TAPETUM DETERMINANT 1 is a small signalling protein involved in anther development in flowering plants. The site addressed by this antibody Fv spans strands and loops, mixing aromatic side chains with arginines.

Target: MCLAGNGKMEPNRIWGEKCSKSDIVINQGPTAPLPSGIPTYTVEIMNMCVSGCDISGIHLRCGWFSSARLINPKVFKRLRYNDCLVNDGRPLINGATISFQYANTFLYPLSVSSVICV

Starting Fv: VH: QVQLQQSGPRLVRPSQTLSLTCAISGDSVTNTFALWSWIRQSPSRGLEWLGRTEYNTRWWDDYAVSVKSRITVNPDTSRNQFTLQLNSVTPEDTALYYCARFVYDIARGGGLRDYWGQGTLVTVSS VL: QSALTQPASVSGSPGQSITISCTGTSSVTIEGDDVSWYQQHPDKAPKVLLYELSRRPSGVSSRFSGSKSGNTASLTISGLQAEDQADYHCSSTDDNNLEVFGGGTKLTVL

Every structure and binding outcome here is computed, not measured. Numbering runs sequentially along each chain, following no antibody scheme.

Initially, the heavy chain covers target W64 and the stretch from R78 to Y81, while the light chain reaches target R61 and N82.

## Three neighbours in CDR-L1

Would light-chain E31Y/G32D/D33N, replacing residues without steady target contacts, help or hurt? Neither, really: predicted binding is similar, and the starting design stays. Light-chain Y31 rests against target R61, which also gains a salt bridge to light-chain D34, yet these contacts bring no clear benefit.

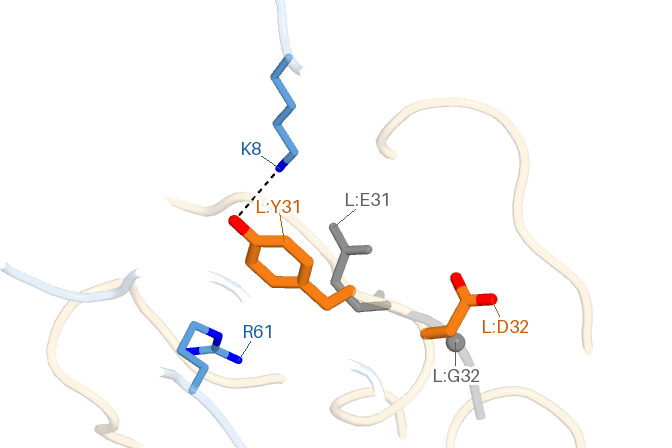
Light-chain E31Y/G32D near target K8 and R61, with old side chains gray, new ones orange and target residues blue. Each close-up shows one of several predicted models, with close polar atoms joined by dashes; the text counts only contacts that most of the models share.

## CDR-H3 with CDR-L1

Should heavy-chain Y104F/I106P with light-chain E31Y be avoided? Of these, only Y104 engages the target, touching W64 and hydrogen-bonding to S66 and Y108. No, predicted binding improves, making this the best design so far.

Heavy-chain F104 loses the hydrogen bonds but keeps target W64, heavy-chain P106 grazes target F106, and light-chain Y31 meets target R61. Proline may stiffen the loop, though no mutation can be credited alone.

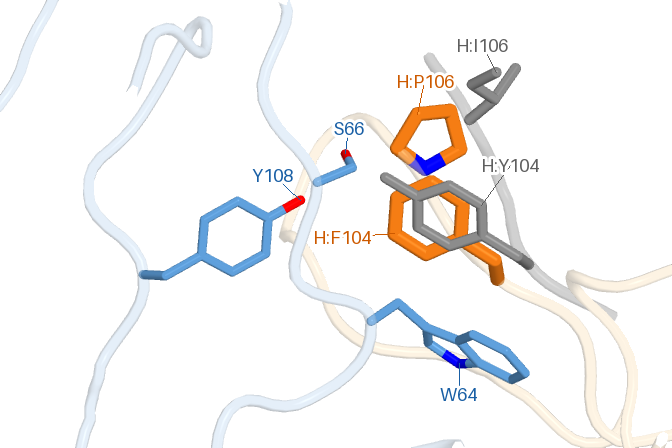
Heavy-chain Y104F/I106P beside target W64, S66 and Y108.

## CDR-H2 charges and a ring

Would heavy-chain R52Q/E54D/F104I strengthen the grip? R52 brushes target Y81, E54 holds target R80 and the Y81 backbone, and F104 touches target W64. No, the predicted grip is far weaker. No reliable pose emerges, but the shorter aspartate may fail to reach that backbone.

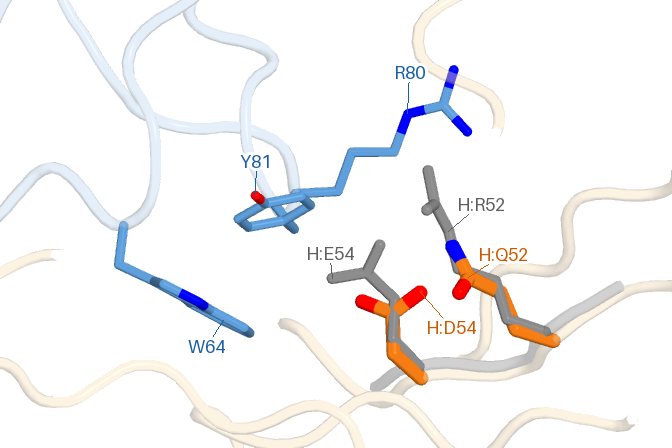
Heavy-chain E54D/R52Q, overlaid on the earlier pose, with target W64, R80 and Y81.

## Two heavy-chain phenylalanines

Would heavy-chain F33W/F102R help or hurt? F33 only skims target W64 and R78, while F102 lies against target W64 and Y81. It helps in the prediction, and becomes the best design so far.

W33 now presses against both partners, plausibly because its ring system is larger, while R102 retains only W64. Heavy-chain L112 and light-chain E52 also reach target W64, and light-chain D33 meets target P109.

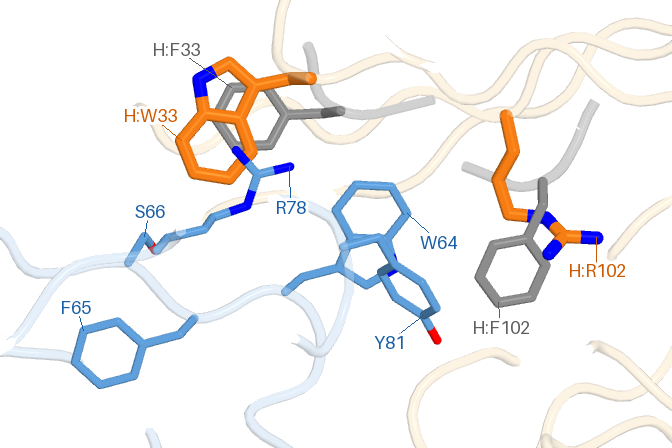
Heavy-chain F33W/F102R among target W64, F65, S66, R78 and Y81.

## Polar residues in three loops

Should heavy-chain T32N/D61S with light-chain E52G be avoided? T32's backbone bonds to target R78, D61 grazes target R80, and E52 bonds to target W64's backbone. Not necessarily; the variant is predicted to be neutral, and is not kept. N32 merely brushes R78 and the other two disengage, suggesting these contacts are dispensable.

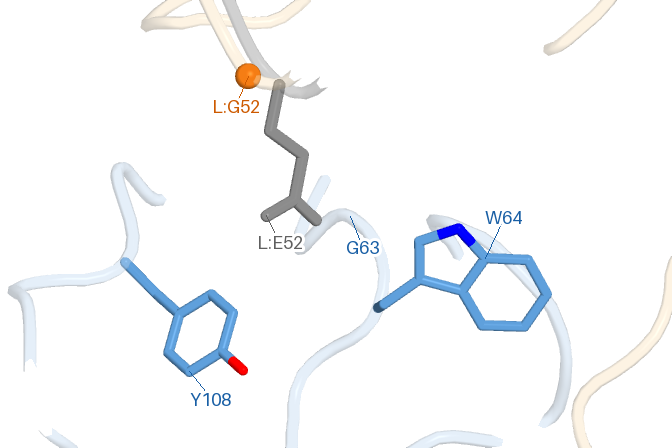
Light-chain E52G near target G63, W64 and Y108.

## Proline and tyrosine

Would heavy-chain P106Y with light-chain Y31Q tighten the hold? P106 now skims target S66, and Y31 leans on target R61. No, modelled binding weakens. Y106 hydrogen-bonds to target N104 and Q31 still touches R61, but perhaps neither compensates for losing proline's rigidity or the light-chain ring.

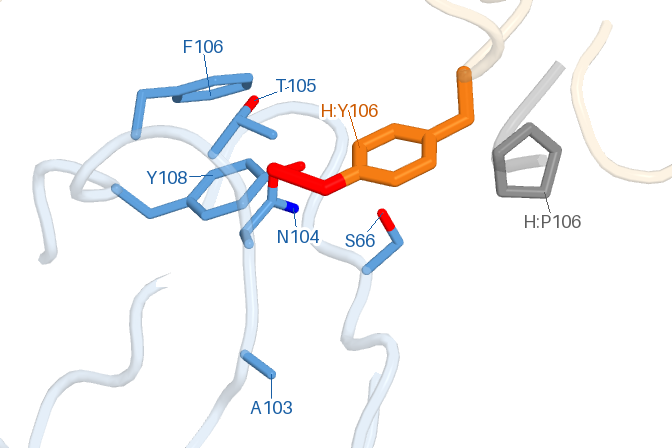
Heavy-chain P106Y with target S66, N104, F106 and Y108.

## A pair of lysines

Would heavy-chain L35K with light-chain Y31K help or hurt? L35 nestles against target W64 and Y81, and Y31 against target R61. It hurts predicted binding badly, leaving no trustworthy pose. Lysine probably pays for burial among aromatics, or faces repulsion beside arginine.

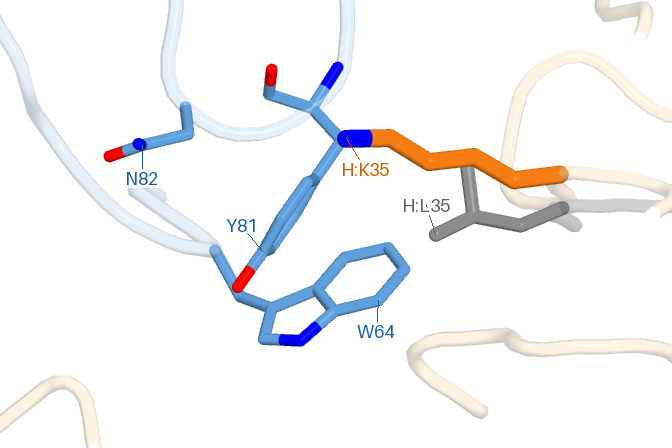
Heavy-chain L35K, overlaid on the earlier pose, with target W64, Y81 and N82.

## Hydroxyls and an acid

Should heavy-chain F104Y with light-chain D33T/N97D be avoided? F104 touches target W64, D33 touches target P109, and N97 hydrogen-bonds to target N82 and the Y81 backbone. Yes, computed binding drops sharply.

Y104 regains its bond to target Y108, and T33 keeps P109. D97 abandons its hydrogen bonds for a salt bridge with target R61, while light-chain D95 loses its own. That exchange may be the main cost.

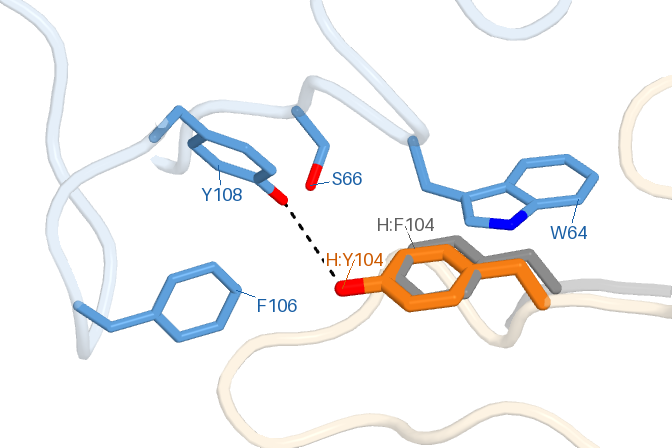
Heavy-chain F104Y beside target W64, S66, F106 and Y108.

## Asparagines out and in

Would heavy-chain N56D/P106N with light-chain N97R strengthen the grip? N56 bonds to the target backbone at R78 and L79, P106 brushes target S66, and N97 holds target Y81 and N82. No, the expected grip is much weaker.

N106 still grazes S66. D56 forms a salt bridge with target R78, and R97 with target D83, although it sits near the target's positive R80. These ion pairs seem poor replacements for the original hydrogen bonds.

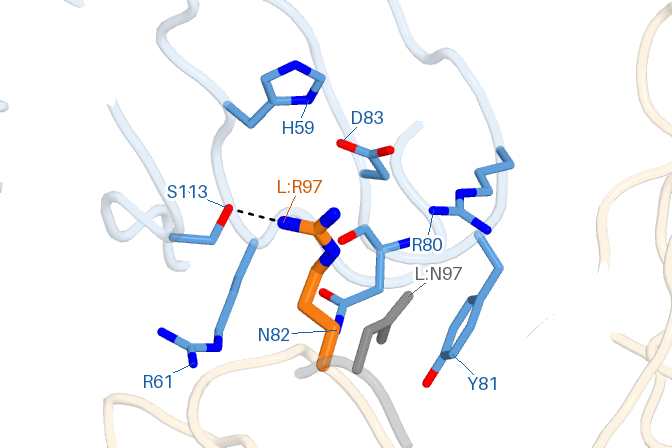
Light-chain N97R among target R61, R80, N82, D83 and S113.

## CDR-H1 with CDR-L3

Would heavy-chain W33D with light-chain N97Y help or hurt? W33 spans target W64 and R78, and N97 bonds to target Y81 and N82. It hurts greatly in the prediction. Without a dependable pose, lost tryptophan surface and crowding by tyrosine are only possible explanations.

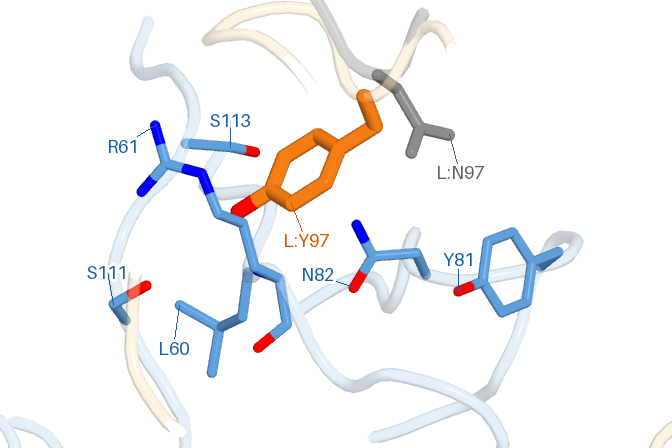
Light-chain N97Y, overlaid on the earlier pose, near target R61, Y81 and N82.

## Trading leucines and rings

Should heavy-chain L35F with light-chain Y31L be avoided? L35 contacts target W64 and Y81, and Y31 contacts target R61. Yes, predicted binding falls steeply.

F35 keeps both partners, but L31 disengages and the pose shifts, pulling heavy-chain W33 off target W64 and R78. Phenylalanine may be too bulky here.

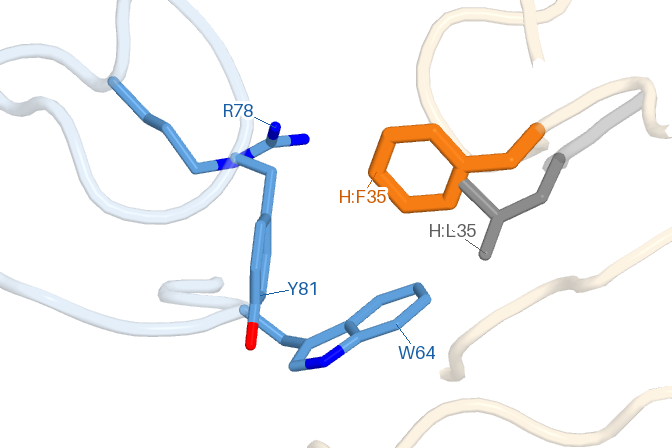
Heavy-chain L35F with target W64, R78 and Y81, the old binder overlaid on the new pose.

## Across CDR-H1 and CDR-H2

Would heavy-chain W33Q/L35F/N56D improve the hold? Together, the old residues cover target W64, R78, L79 and Y81. No, the modelled hold is far weaker.

In a shifted pose, Q33 has no steady partner, F35 keeps only Y81, and D56 trades backbone bonds for a salt bridge to R78. Uncovering target W64 probably contributes.

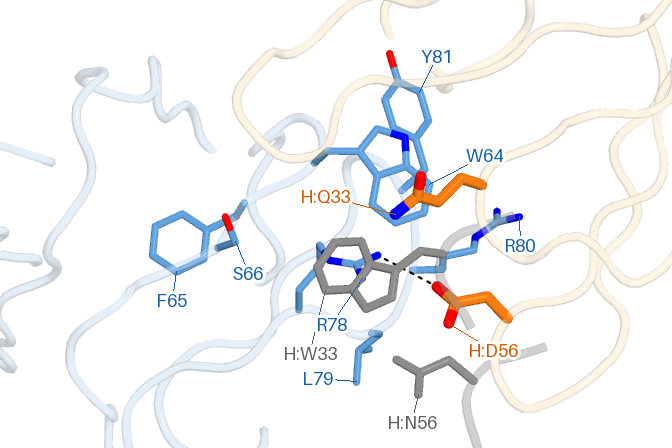
Heavy-chain N56D/W33Q near target W64, R78, L79, R80 and Y81.

## Two tyrosines

Would heavy-chain N56Y/F104Y help or hurt? N56 bonds to the backbone of target R78 and L79, and F104 touches target W64. Neither, really: predicted binding holds level, and the best design so far stays.

The pose shifts, with Y56 lying along target R78 to R80 and Y104 bonding to target Y108. Broad ring contact may substitute for asparagine's hydrogen bonds.

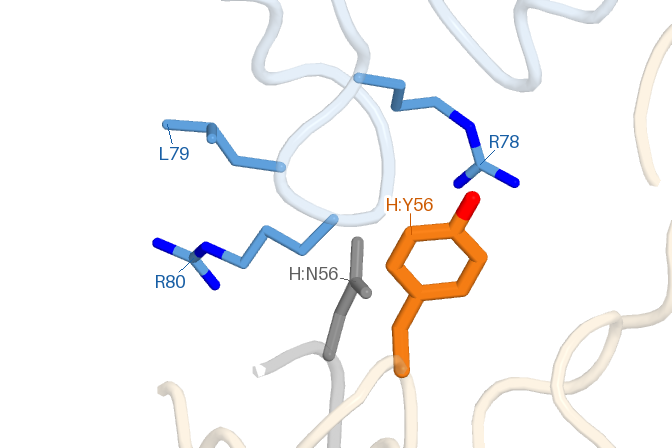
Heavy-chain N56Y alongside target R78, L79 and R80.

## Swapping acid and amide

Should heavy-chain E54Q with light-chain N97D be avoided? Both old residues hydrogen-bond to target Y81's backbone. Yes, computed binding plunges, and no convincing pose remains. Shapes hardly change, so charge or the arrangement of hydrogen-bond donors and acceptors likely matters.

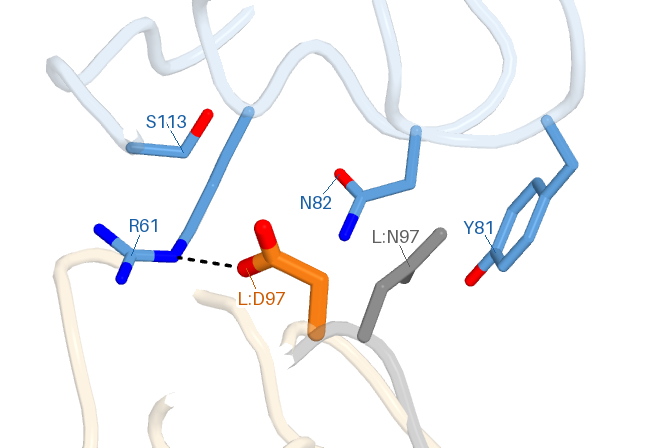
Light-chain N97D with target R61, Y81, N82 and S113.

## Around target W64

Would heavy-chain L35Y with light-chain E52L strengthen the grip? Both old residues touch target W64, and L35 also meets target Y81. No, the predicted grip weakens greatly.

Y35 keeps only W64, and L52 moves to target F106. Heavy-chain W33 again loses target W64 and R78, suggesting that a ring at position 35 displaces it.

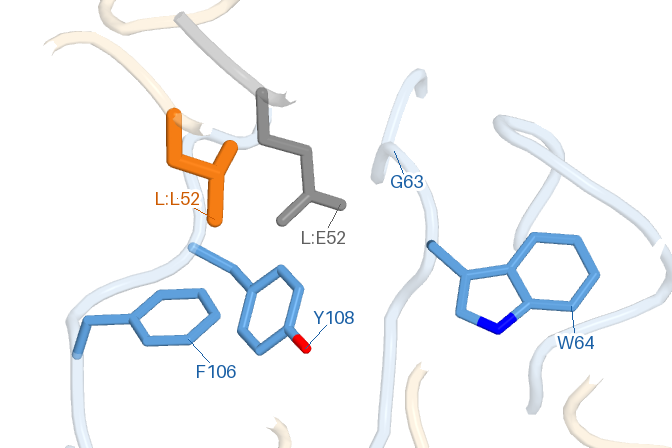
Light-chain E52L near target G63, W64, F106 and Y108.

## Valine, arginine and aspartate

Would heavy-chain V29I/R102F with light-chain D33N help or hurt? V29 has no steady contact, R102 touches target W64, and D33 touches target P109. It helps predicted binding, and all three mutations are kept.

Neither I29 nor N33 steadily engages the target, but F102 reaches both W64 and Y81. Light-chain T29 and Y31 gain hydrogen bonds to target R61 and C62, respectively. The gain with phenylalanine restored hints that arginine was not behind the earlier improvement, though neither variant isolates it.

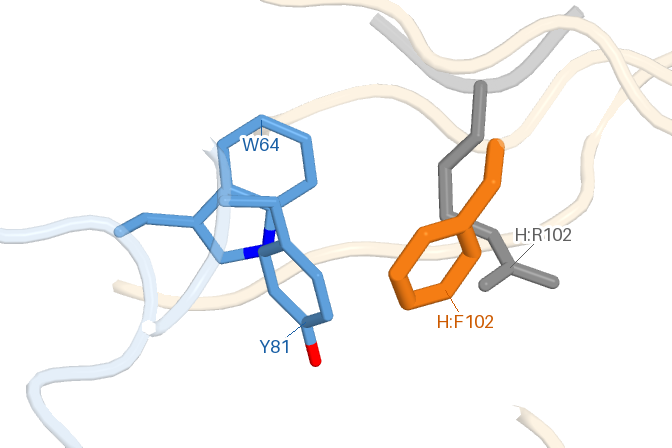
Heavy-chain R102F beside target W64 and Y81.

## What the target wants

That variant is the best overall, with far better predicted binding than the start. It carries heavy-chain V29I/F33W/Y104F/I106P and light-chain E31Y/D33N.

Final Fv: VH: QVQLQQSGPRLVRPSQTLSLTCAISGDSITNTWALWSWIRQSPSRGLEWLGRTEYNTRWWDDYAVSVKSRITVNPDTSRNQFTLQLNSVTPEDTALYYCARFVFDPARGGGLRDYWGQGTLVTVSS VL: QSALTQPASVSGSPGQSITISCTGTSSVTIYGNDVSWYQQHPDKAPKVLLYELSRRPSGVSSRFSGSKSGNTASLTISGLQAEDQADYHCSSTDDNNLEVFGGGTKLTVL

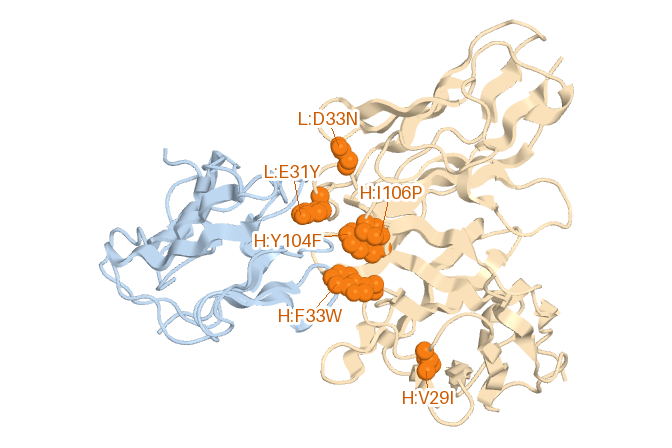
The final complex, target pale blue and binder pale orange, with side chains that differ from the start as orange spheres.

The predictions favor a hydrophobic cradle for target W64 and Y81: aromatics at heavy-chain 33, 102 and 104, with a compact leucine at 35. Along target R78 to N82, they favor hydrogen bonds to the backbone from heavy-chain E54 and N56 and light-chain N97, supported by heavy-chain W60 and by a salt bridge from heavy-chain D62 to target R80. Tyrosine appears tolerable at heavy-chain 56 and 104. Beside target R61, they favor light-chain Y31's ring and light-chain D95's negative charge.

They disfavor variants with rings or lysine at heavy-chain 35, smaller polar residues at heavy-chain 33, aspartate at heavy-chain 56, or replacements for heavy-chain E54 or light-chain Y31 or N97. Because mutations come in groups, each preference is an inference, but new salt bridges repeatedly fail to make up for a disrupted fit.